Designing a minibinder for the iron transporter FeoA

The target is FeoA from Nostocales: MFEPFSVSGCSLSLLQPGEQGIIAFYQTQDQKILDQIHSAGIKIGTCITLEQRLPVLQIKVAGESLSLSQKVAQTIYVRIVDN

The starting design is a 90-residue minibinder: PYGLSEEEFRSIIRGVADSFVADPQKLEELREEVKNSPILRDMYINFKFILRMLKEAKDKDYREIALKQMVDAAANNKEFYEIIKRIANQ

Predicted complex (target, then binder):
């Protein structure tokens, strides 16, 4: 159960390879970025794993690898999963 | 933010970050001070990852991403800003 208002996120860009997070919020009002996030199948509550930061940021979502631009990745905040 | 230009505020935050990177005990002091506030504790957790990126990233762009996030966090919570500033100056 997530607390309704006090989820402080770490940007997806701050994770190291192998670390997991649960998508908590997006720090953007740019509808083009939001559309890209949603069309990629990323939504609040999705669990992701960072695969690599360079040369391109890649995450794993539901067993599928996905590449994200830095512009998009910087807007995505996750709650850290300590396991 | 807080009556400061963006340039002034960023300079203060960079100094705070440098102080925390240089003295690991400051991060522990921050943890203890905020442990009973859910909001501040969550901000401390994020701050830990910011500091790790600042210390470890080889890529300049990732260090700048981390610094920007610290600036944004401090701009959006005055209590947290005042705490990290105070601890940094010890």
């Amino acid at each position: 159960m997530f607390e309704p208002f006090s989820v402080s996120g770490c940007s997806l860009s701050l994770l190291q390879p192998g670390e997991q997070g649960i998508i908590a919020f997006y720090q953007t009002q740019d509808q083009k970025i939001l559309d890209q996030i949603h069309s990629a199948g990323i939504k609040i509550g999705t669990c992701i794993t960072l695969e690599q930061r360079l040369p391109v940021l890649q995450i794993k979502v539901a067993g599928e690898s996905l590449s994200l631009s830095q512009k998009v990745a910087q807007t995505i905040y996750v709650r850290i999963v300590d396991n | 933010p807080y009556g400061l230009s963006e340039e002034e505020f960023r300079s203060i935050i960079r100094g705070v970050a440098d102080s925390f990177v240089a003295d690991p005990q400051k991060l522990e002091e921050l943890r203890e001070e905020v442990k009973n506030s859910p909001i501040l504790r969550d901000m401390y957790i994020n701050f830990k990852f910011i500091l790790r990126m600042l210390k470890e990233a080889k890529d300049k762009d990732y260090r700048e991403i981390a610094l920007k996030q610290m600036v944004d966090a401090a701009a959006n919570n005055k209590e947290f800003y005042e705490i990290i500033k105070r601890i940094a100056n010890q």

The site centers on the target's Ser8 to Gln16, a mostly loop segment that includes the hydrophobic Leu14, with Glu19, Arg53 and Ile80 nearby. The binder faces it with helices 3 and 4. All structures and binding effects here come from computation, not measurement. Each step edits the best design so far, called the template.

1. Should we expect Ile65 to Val and Asp72 to Leu to leave binding intact, or change it? Result: A predicted change for the worse. In helix 4, Ile65 rests against the target's Gln74, and Asp72 grazes its Gln27. The edits shorten one side chain and remove the other's charge, but the variant has no reliable placement to show which matters. The template stays.

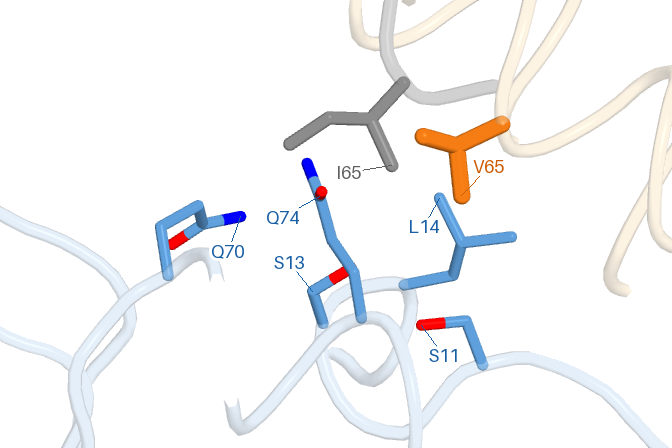
Ile65 to Val near target Ser13, Leu14 and Gln74, with the old side chain gray, the new one orange and target residues blue. The close-ups each come from a single predicted structure, whose polar contacts are dashed; only those that persist from model to model count as bonds in the text.

2. What do Asn46 to His and Tyr62 to Leu mean for target engagement? Result: Weaker engagement is predicted, so both are dropped. Asn46 lies against the target's Gly9 and Cys10, while Tyr62 hydrogen-bonds to its Gln70 and Arg53 backbone. Leucine's side chain cannot make such bonds, which may partly explain why no convincing complex emerges.

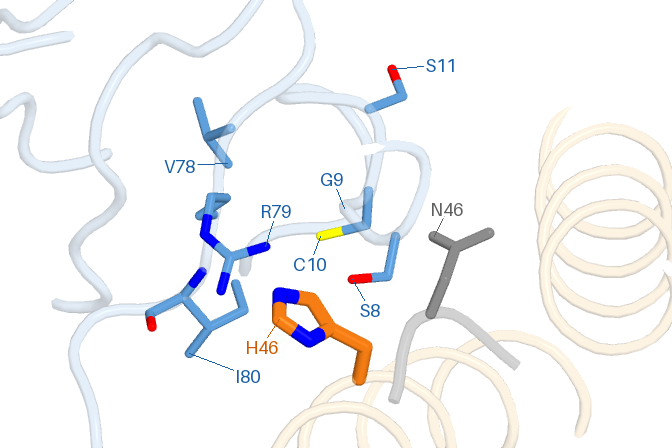
Asn46 to His near target Gly9, Cys10 and Ile80.

3. Does Met53 to Lys help or hurt? Result: It helps predicted binding. In helix 3, methionine touches the target's Leu14 and Arg53. Lysine keeps the Leu14 contact and adds a salt bridge to the target's Glu19, a likely source of the gain. The binder's Tyr62 also picks up Leu14, although its Arg52 and Glu56 lose hydrogen bonds. Lys53 joins the template.

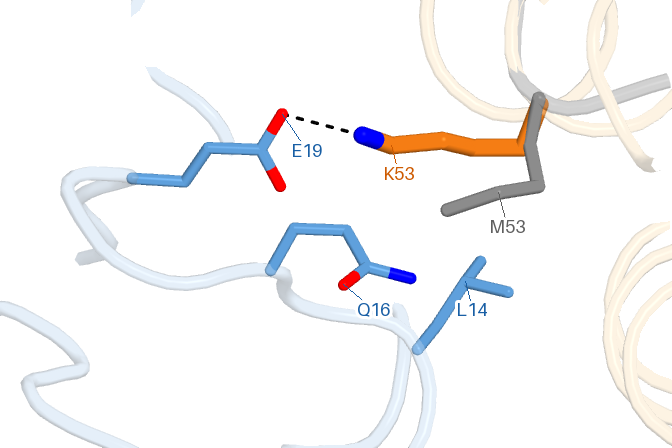
Met53 to Lys near target Leu14, Gln16 and Glu19, with the old binder laid onto the new pose.

4. What consequence does Lys78 to Glu have for modelled binding? Result: Essentially none. This helix 5 position makes no lasting target contact with either charge, which probably explains the indifference. The template keeps Lys78.

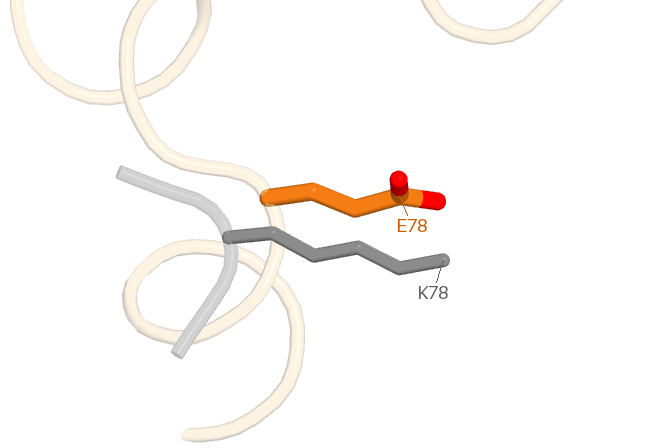
Lys78 to Glu, with no target residue close enough to draw.

5. Should we expect Lys58 to Glu and Ile65 to Met to alter binding? Result: Yes, the prediction is far better. Loop position 58 has no stable target contact before or after. Ile65 only brushes the target's Ser13 and Leu14, whereas the longer, flexible methionine settles against both. That suggests improved packing, though neither edit is tested alone. Both enter the template.

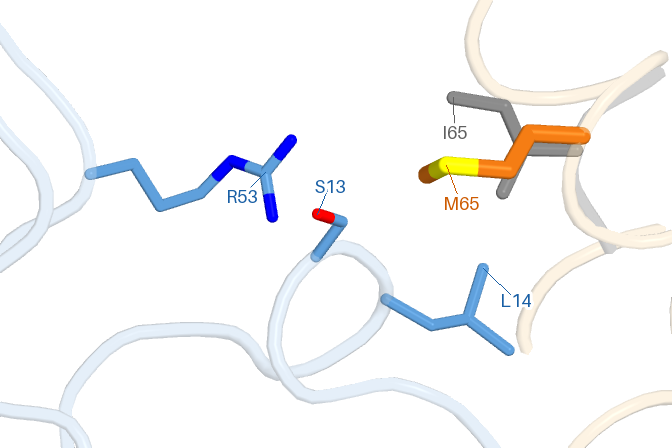
Ile65 to Met near target Ser13, Leu14 and Arg53.

6. How will Met43 to Phe and Ala73 to Leu affect engagement? Result: Much weaker engagement is predicted. Phe43 extends its contact from the target's Ser8 to Ser6 and Val7, and Leu73 newly reaches Ser8, while the binder's Ala66 leaves the target's Leu14. These contacts, mostly gains, do not readily explain the drop. The template is unchanged.

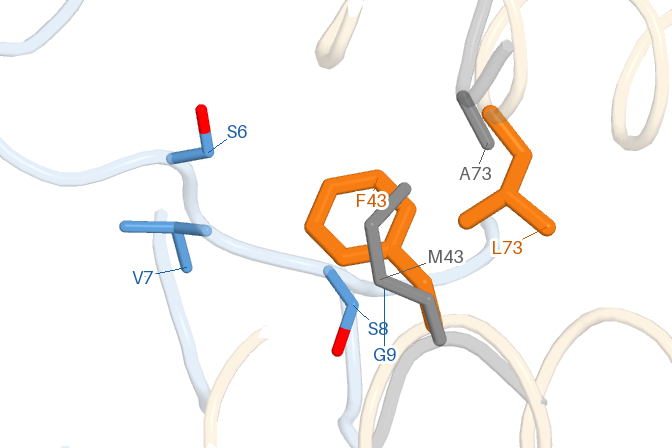
Met43 to Phe and Ala73 to Leu near target Ser6, Val7 and Ser8.

7. Do Lys53 to Glu and Tyr62 to Glu help or hurt? Result: They hurt predicted binding badly and are discarded. The template's Lys53 pairs with the target's Glu19, and Tyr62 now hydrogen-bonds to the target's Gln16 and Leu14 backbone. The variant cannot be placed confidently; repulsion from Glu19 and loss of the aromatic ring are both plausible causes.

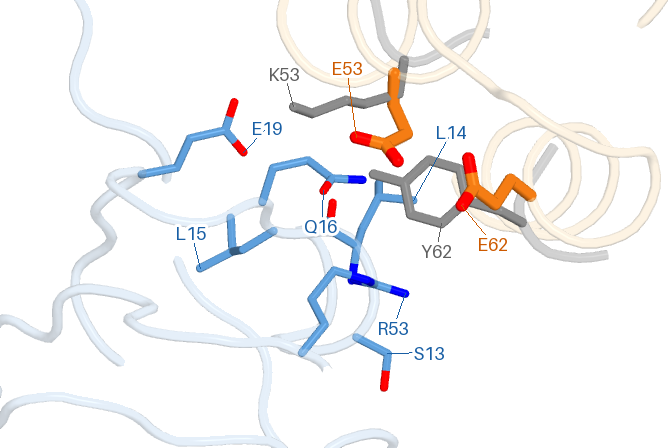
Lys53 to Glu and Tyr62 to Glu, laid onto the earlier pose near target Leu14, Gln16 and Glu19.

8. What consequence do Ile45 to Arg and Gln69 to Asn have? Result: Predicted binding is about the same. Arg45 gives up packing against the target's Ile80 and Asp82 and approaches its like-charged Arg79. Asn69 retains the hydrogen bond to the target's Ser11 backbone but not to its side chain. New bonds, including a salt bridge from binder Asp42 to Arg79, may compensate. Neither edit is kept.

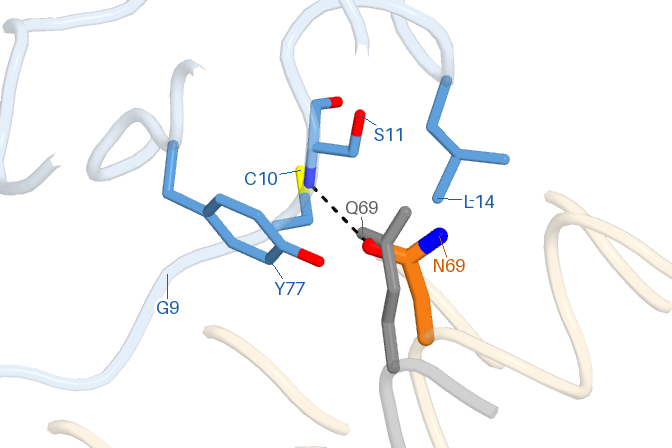
Gln69 to Asn near target Cys10, Ser11 and Leu14.

9. Should we expect Gln69 to Ser to leave binding intact, or change it? Result: It changes for the worse in the model. Serine still touches the target's Cys10 and bonds to its Ser11 backbone, but no longer reaches Leu14 or the Ser11 side chain. In this template those losses apparently go uncompensated, so Gln69 stays.

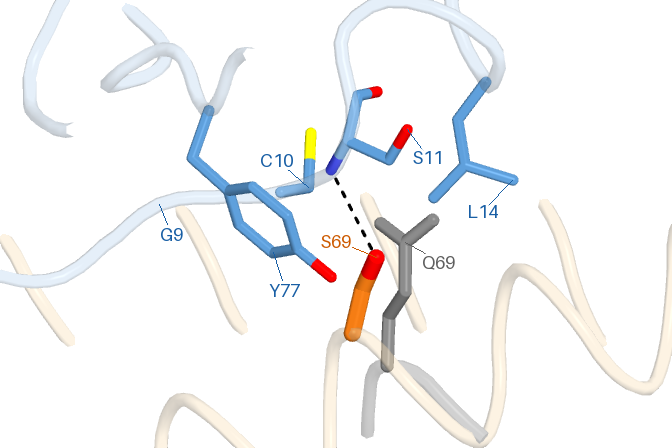
Gln69 to Ser near target Cys10, Ser11 and Leu14.

10. What do Met43 to Thr, Tyr62 to Glu and Gln69 to Trp mean for engagement? Result: It is expected to be far weaker. The original residues meet the target at Ser8, Leu14 and Ser11 respectively, so the edits span the site's central segment. With no dependable pose, their effects cannot be separated, and none is retained.

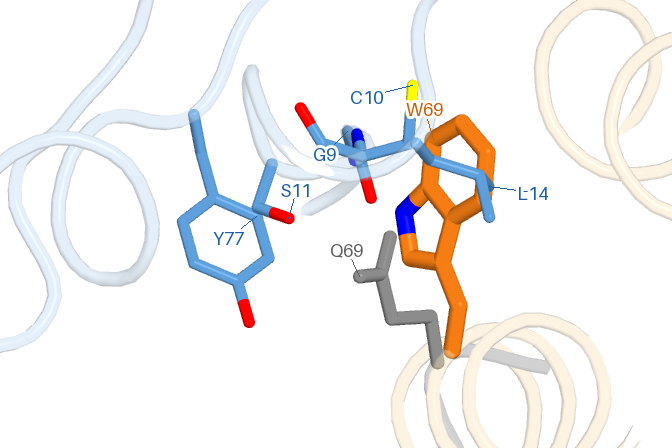
Gln69 to Trp, laid onto the earlier pose near target Cys10, Ser11 and Tyr77.

11. Do Tyr62 to Thr and Gln69 to Trp help or hurt? Result: They hurt greatly in the prediction, leaving the binder's position uncertain. Threonine probably cannot span the target's Leu14 and Gln16 as tyrosine does, and tryptophan may be too bulky for glutamine's place beside the target's Ser11. The template stands.

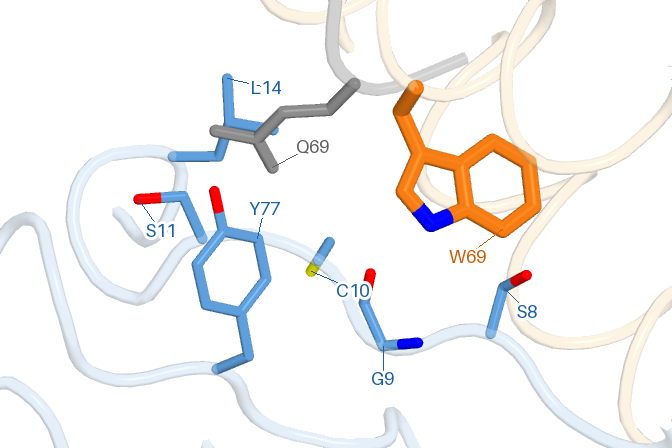
Gln69 to Trp near target Gly9, Cys10 and Ser11.

12. What follows from Met43 to Tyr, Asn46 to Tyr and Arg52 to Lys? Result: Computed binding becomes much weaker, and all three are dropped. Met43 and Asn46 lie along the target's Ser8 to Cys10, while Arg52 pairs with its Glu19. Two added rings could crowd that loop, but there is no trustworthy complex to confirm it.

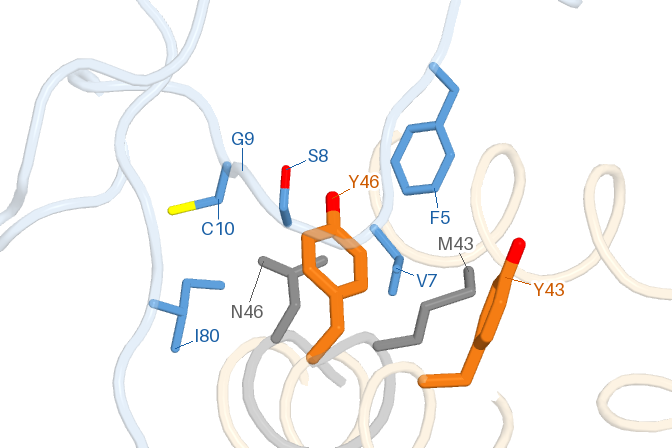
Met43 to Tyr and Asn46 to Tyr near target Ser8, Gly9 and Cys10.

13. Should we expect Ile45 to Val, Asn46 to Lys and Phe49 to Leu to change binding? Result: Yes, the prediction is far worse, with no settled pose. Ile45 and Phe49 both cover the target's Ile80, and Asn46 bonds to its Cys10 backbone. Smaller hydrophobic residues may loosen this packing, while lysine may bury a charge. The template holds.

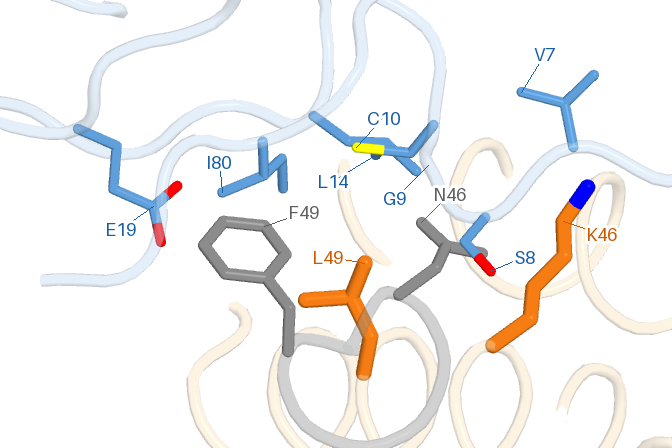
Asn46 to Lys and Phe49 to Leu near target Cys10, Glu19 and Ile80.

14. How will Ile39 to Met, Ile45 to Glu and Lys48 to Leu affect engagement? Result: Far weaker engagement is predicted. None of the new side chains holds a target contact. Packing against the target's Ile80 disappears from position 45, as do the salt bridges from Lys48 to target Asp82 and from Arg52 to target Glu19. Asp82 may also repel the new glutamate. The edits are set aside.

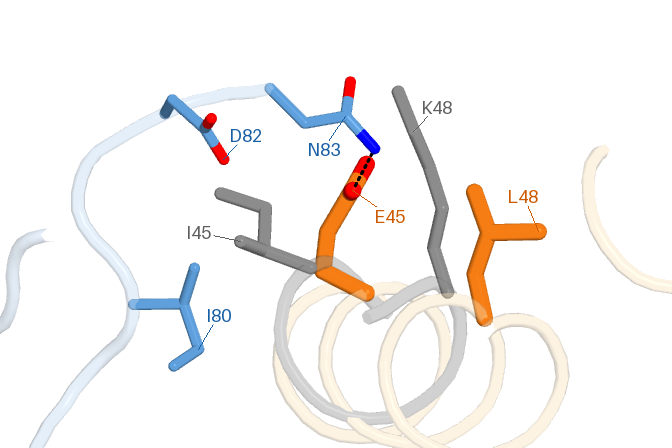
Ile45 to Glu and Lys48 to Leu near target Ile80, Asp82 and Asn83.

15. Do Lys48 to Arg and Tyr62 to Ala help or hurt? Result: They hurt modelled binding severely, and no clear docking remains. Arginine preserves the charge that pairs with the target's Asp82, whereas alanine removes the ring lying against its Leu14 and Arg53. That makes position 62 the likelier cause, though it is not isolated. Neither edit carries forward.

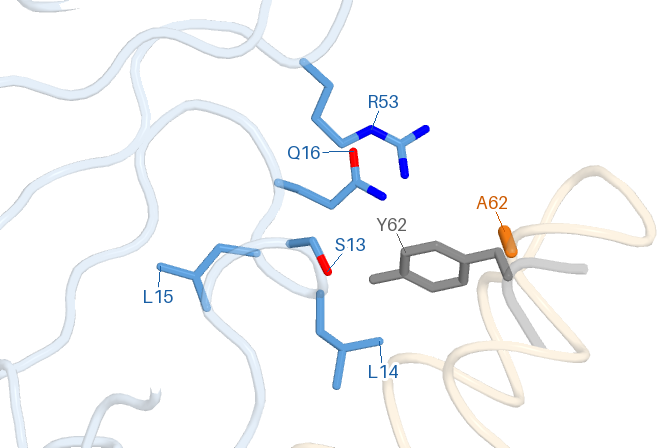
Tyr62 to Ala near target Leu14, Gln16 and Arg53.

16. What consequence do Asp42 to Lys, Tyr62 to Ser and Ala66 to Leu have? Result: Predicted binding becomes far weaker. Tyr62 and Ala66 both touch the target's Leu14, so shrinking one and enlarging the other may spoil that fit. Lys42 could also repel the target's Arg79. The variant lacks a credible pose, and the template stays.

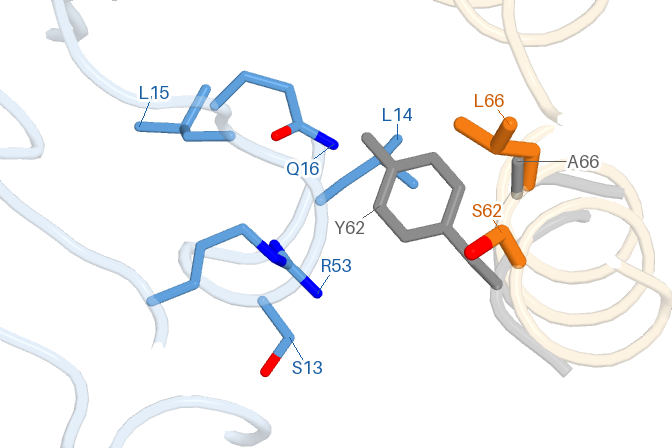
Tyr62 to Ser and Ala66 to Leu, laid onto the earlier pose near target Leu14 and Gln16.

17. Should we expect Phe49 to Lys to leave binding intact, or change it? Result: A large predicted change for the worse, with no reliable placement. The ring nestles among the target's Cys10, Leu15, Glu19 and Ile80. Even with Glu19 available as a partner, lysine seems a poor substitute on this largely nonpolar patch. Phe49 remains.

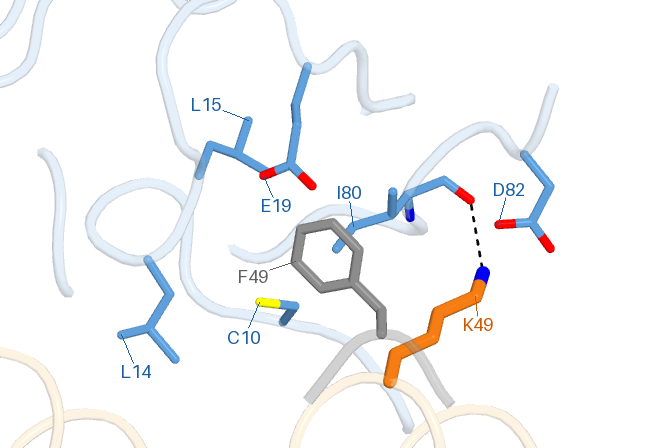
Phe49 to Lys near target Cys10, Leu15, Glu19 and Ile80.

18. What do Asn46 to Trp and Gln69 to Met mean for engagement? Result: It is computed to be much weaker. Trp46 trades a hydrogen bond to the target's Cys10 backbone for bonds to its Ser8 and Gly9 backbone. Met69 reaches the target's Tyr77 but loses Leu14 and the hydrogen bonds to Ser11. The new contacts apparently fail to repay the losses, and both edits are dropped.

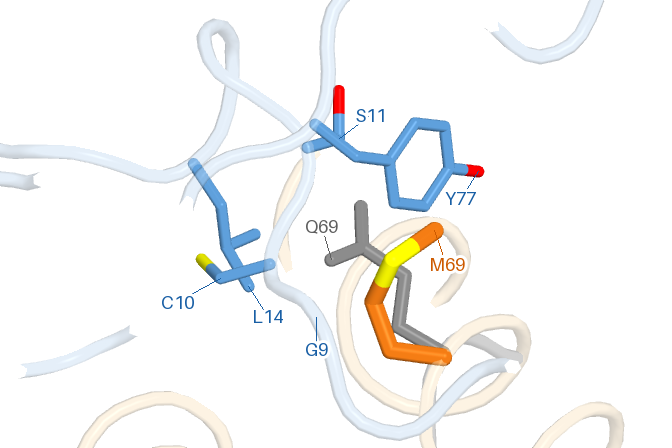
Gln69 to Met near target Cys10, Ser11 and Tyr77.

19. Do Met43 to Phe, Gln69 to Ser and Ala73 to Leu help or hurt? Result: They help predicted binding greatly, and all are kept. Phe43 covers the target's Ser6 to Ser8, Leu73 meets its Ser8, and Ser69 holds its Ser11 backbone. The binder's Asp42 also gains a salt bridge to target Arg79. These same edits lose when split between steps 6 and 9, so the benefit depends on the combination. Perhaps the small serine lets the two larger residues settle against the loop.

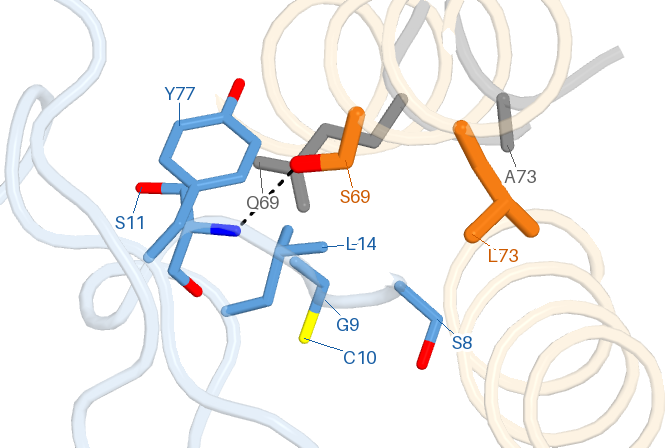
Gln69 to Ser and Ala73 to Leu near target Ser8, Cys10 and Ser11.

The best design comes from step 19 and is predicted to bind far better than the start. It carries Phe43, Lys53, Glu58, Met65, Ser69 and Leu73: PYGLSEEEFRSIIRGVADSFVADPQKLEELREEVKNSPILRDFYINFKFILRKLKEAEDKDYREMALKSMVDLAANNKEFYEIIKRIANQ

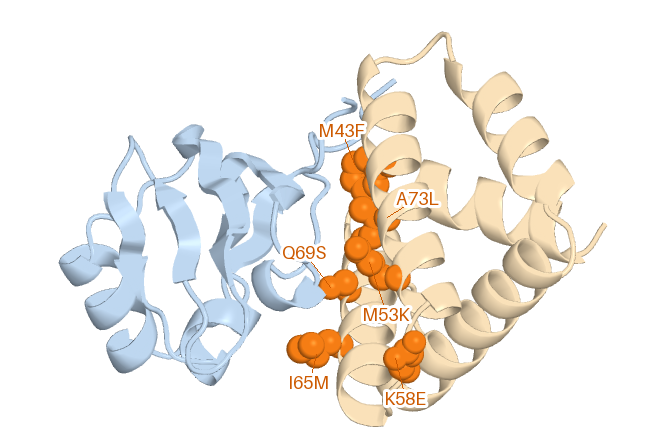
The final complex, with the target pale blue, the binder pale orange and side chains that differ from the start as orange spheres.

What does FeoA want from a binder? The predictions favor a nonpolar center, with the binder's Phe49 against the target's Cys10, Leu15 and Ile80, and Tyr62 and a small Ala66 against its Leu14. Tyrosine supplies hydrogen bonds as well, and every variant replacing it fares worse, though always alongside other edits. Around this center, they favor complementary charges, with Arg52 and Lys53 facing the target's Glu19 and Asp42 facing its Arg79, plus a flexible Met65 beside its Ser13.

Along the target's Ser6 to Ser11 loop, the predictions favor compact hydrogen-bonding residues at binder positions 46 and 69, with hydrophobic Phe43 and Leu73 paying off when Ser69 accompanies them. They argue against lysine at 49, and more tentatively against large rings at 46 or 69 and acidic side chains facing the target's Glu19 or Asp82.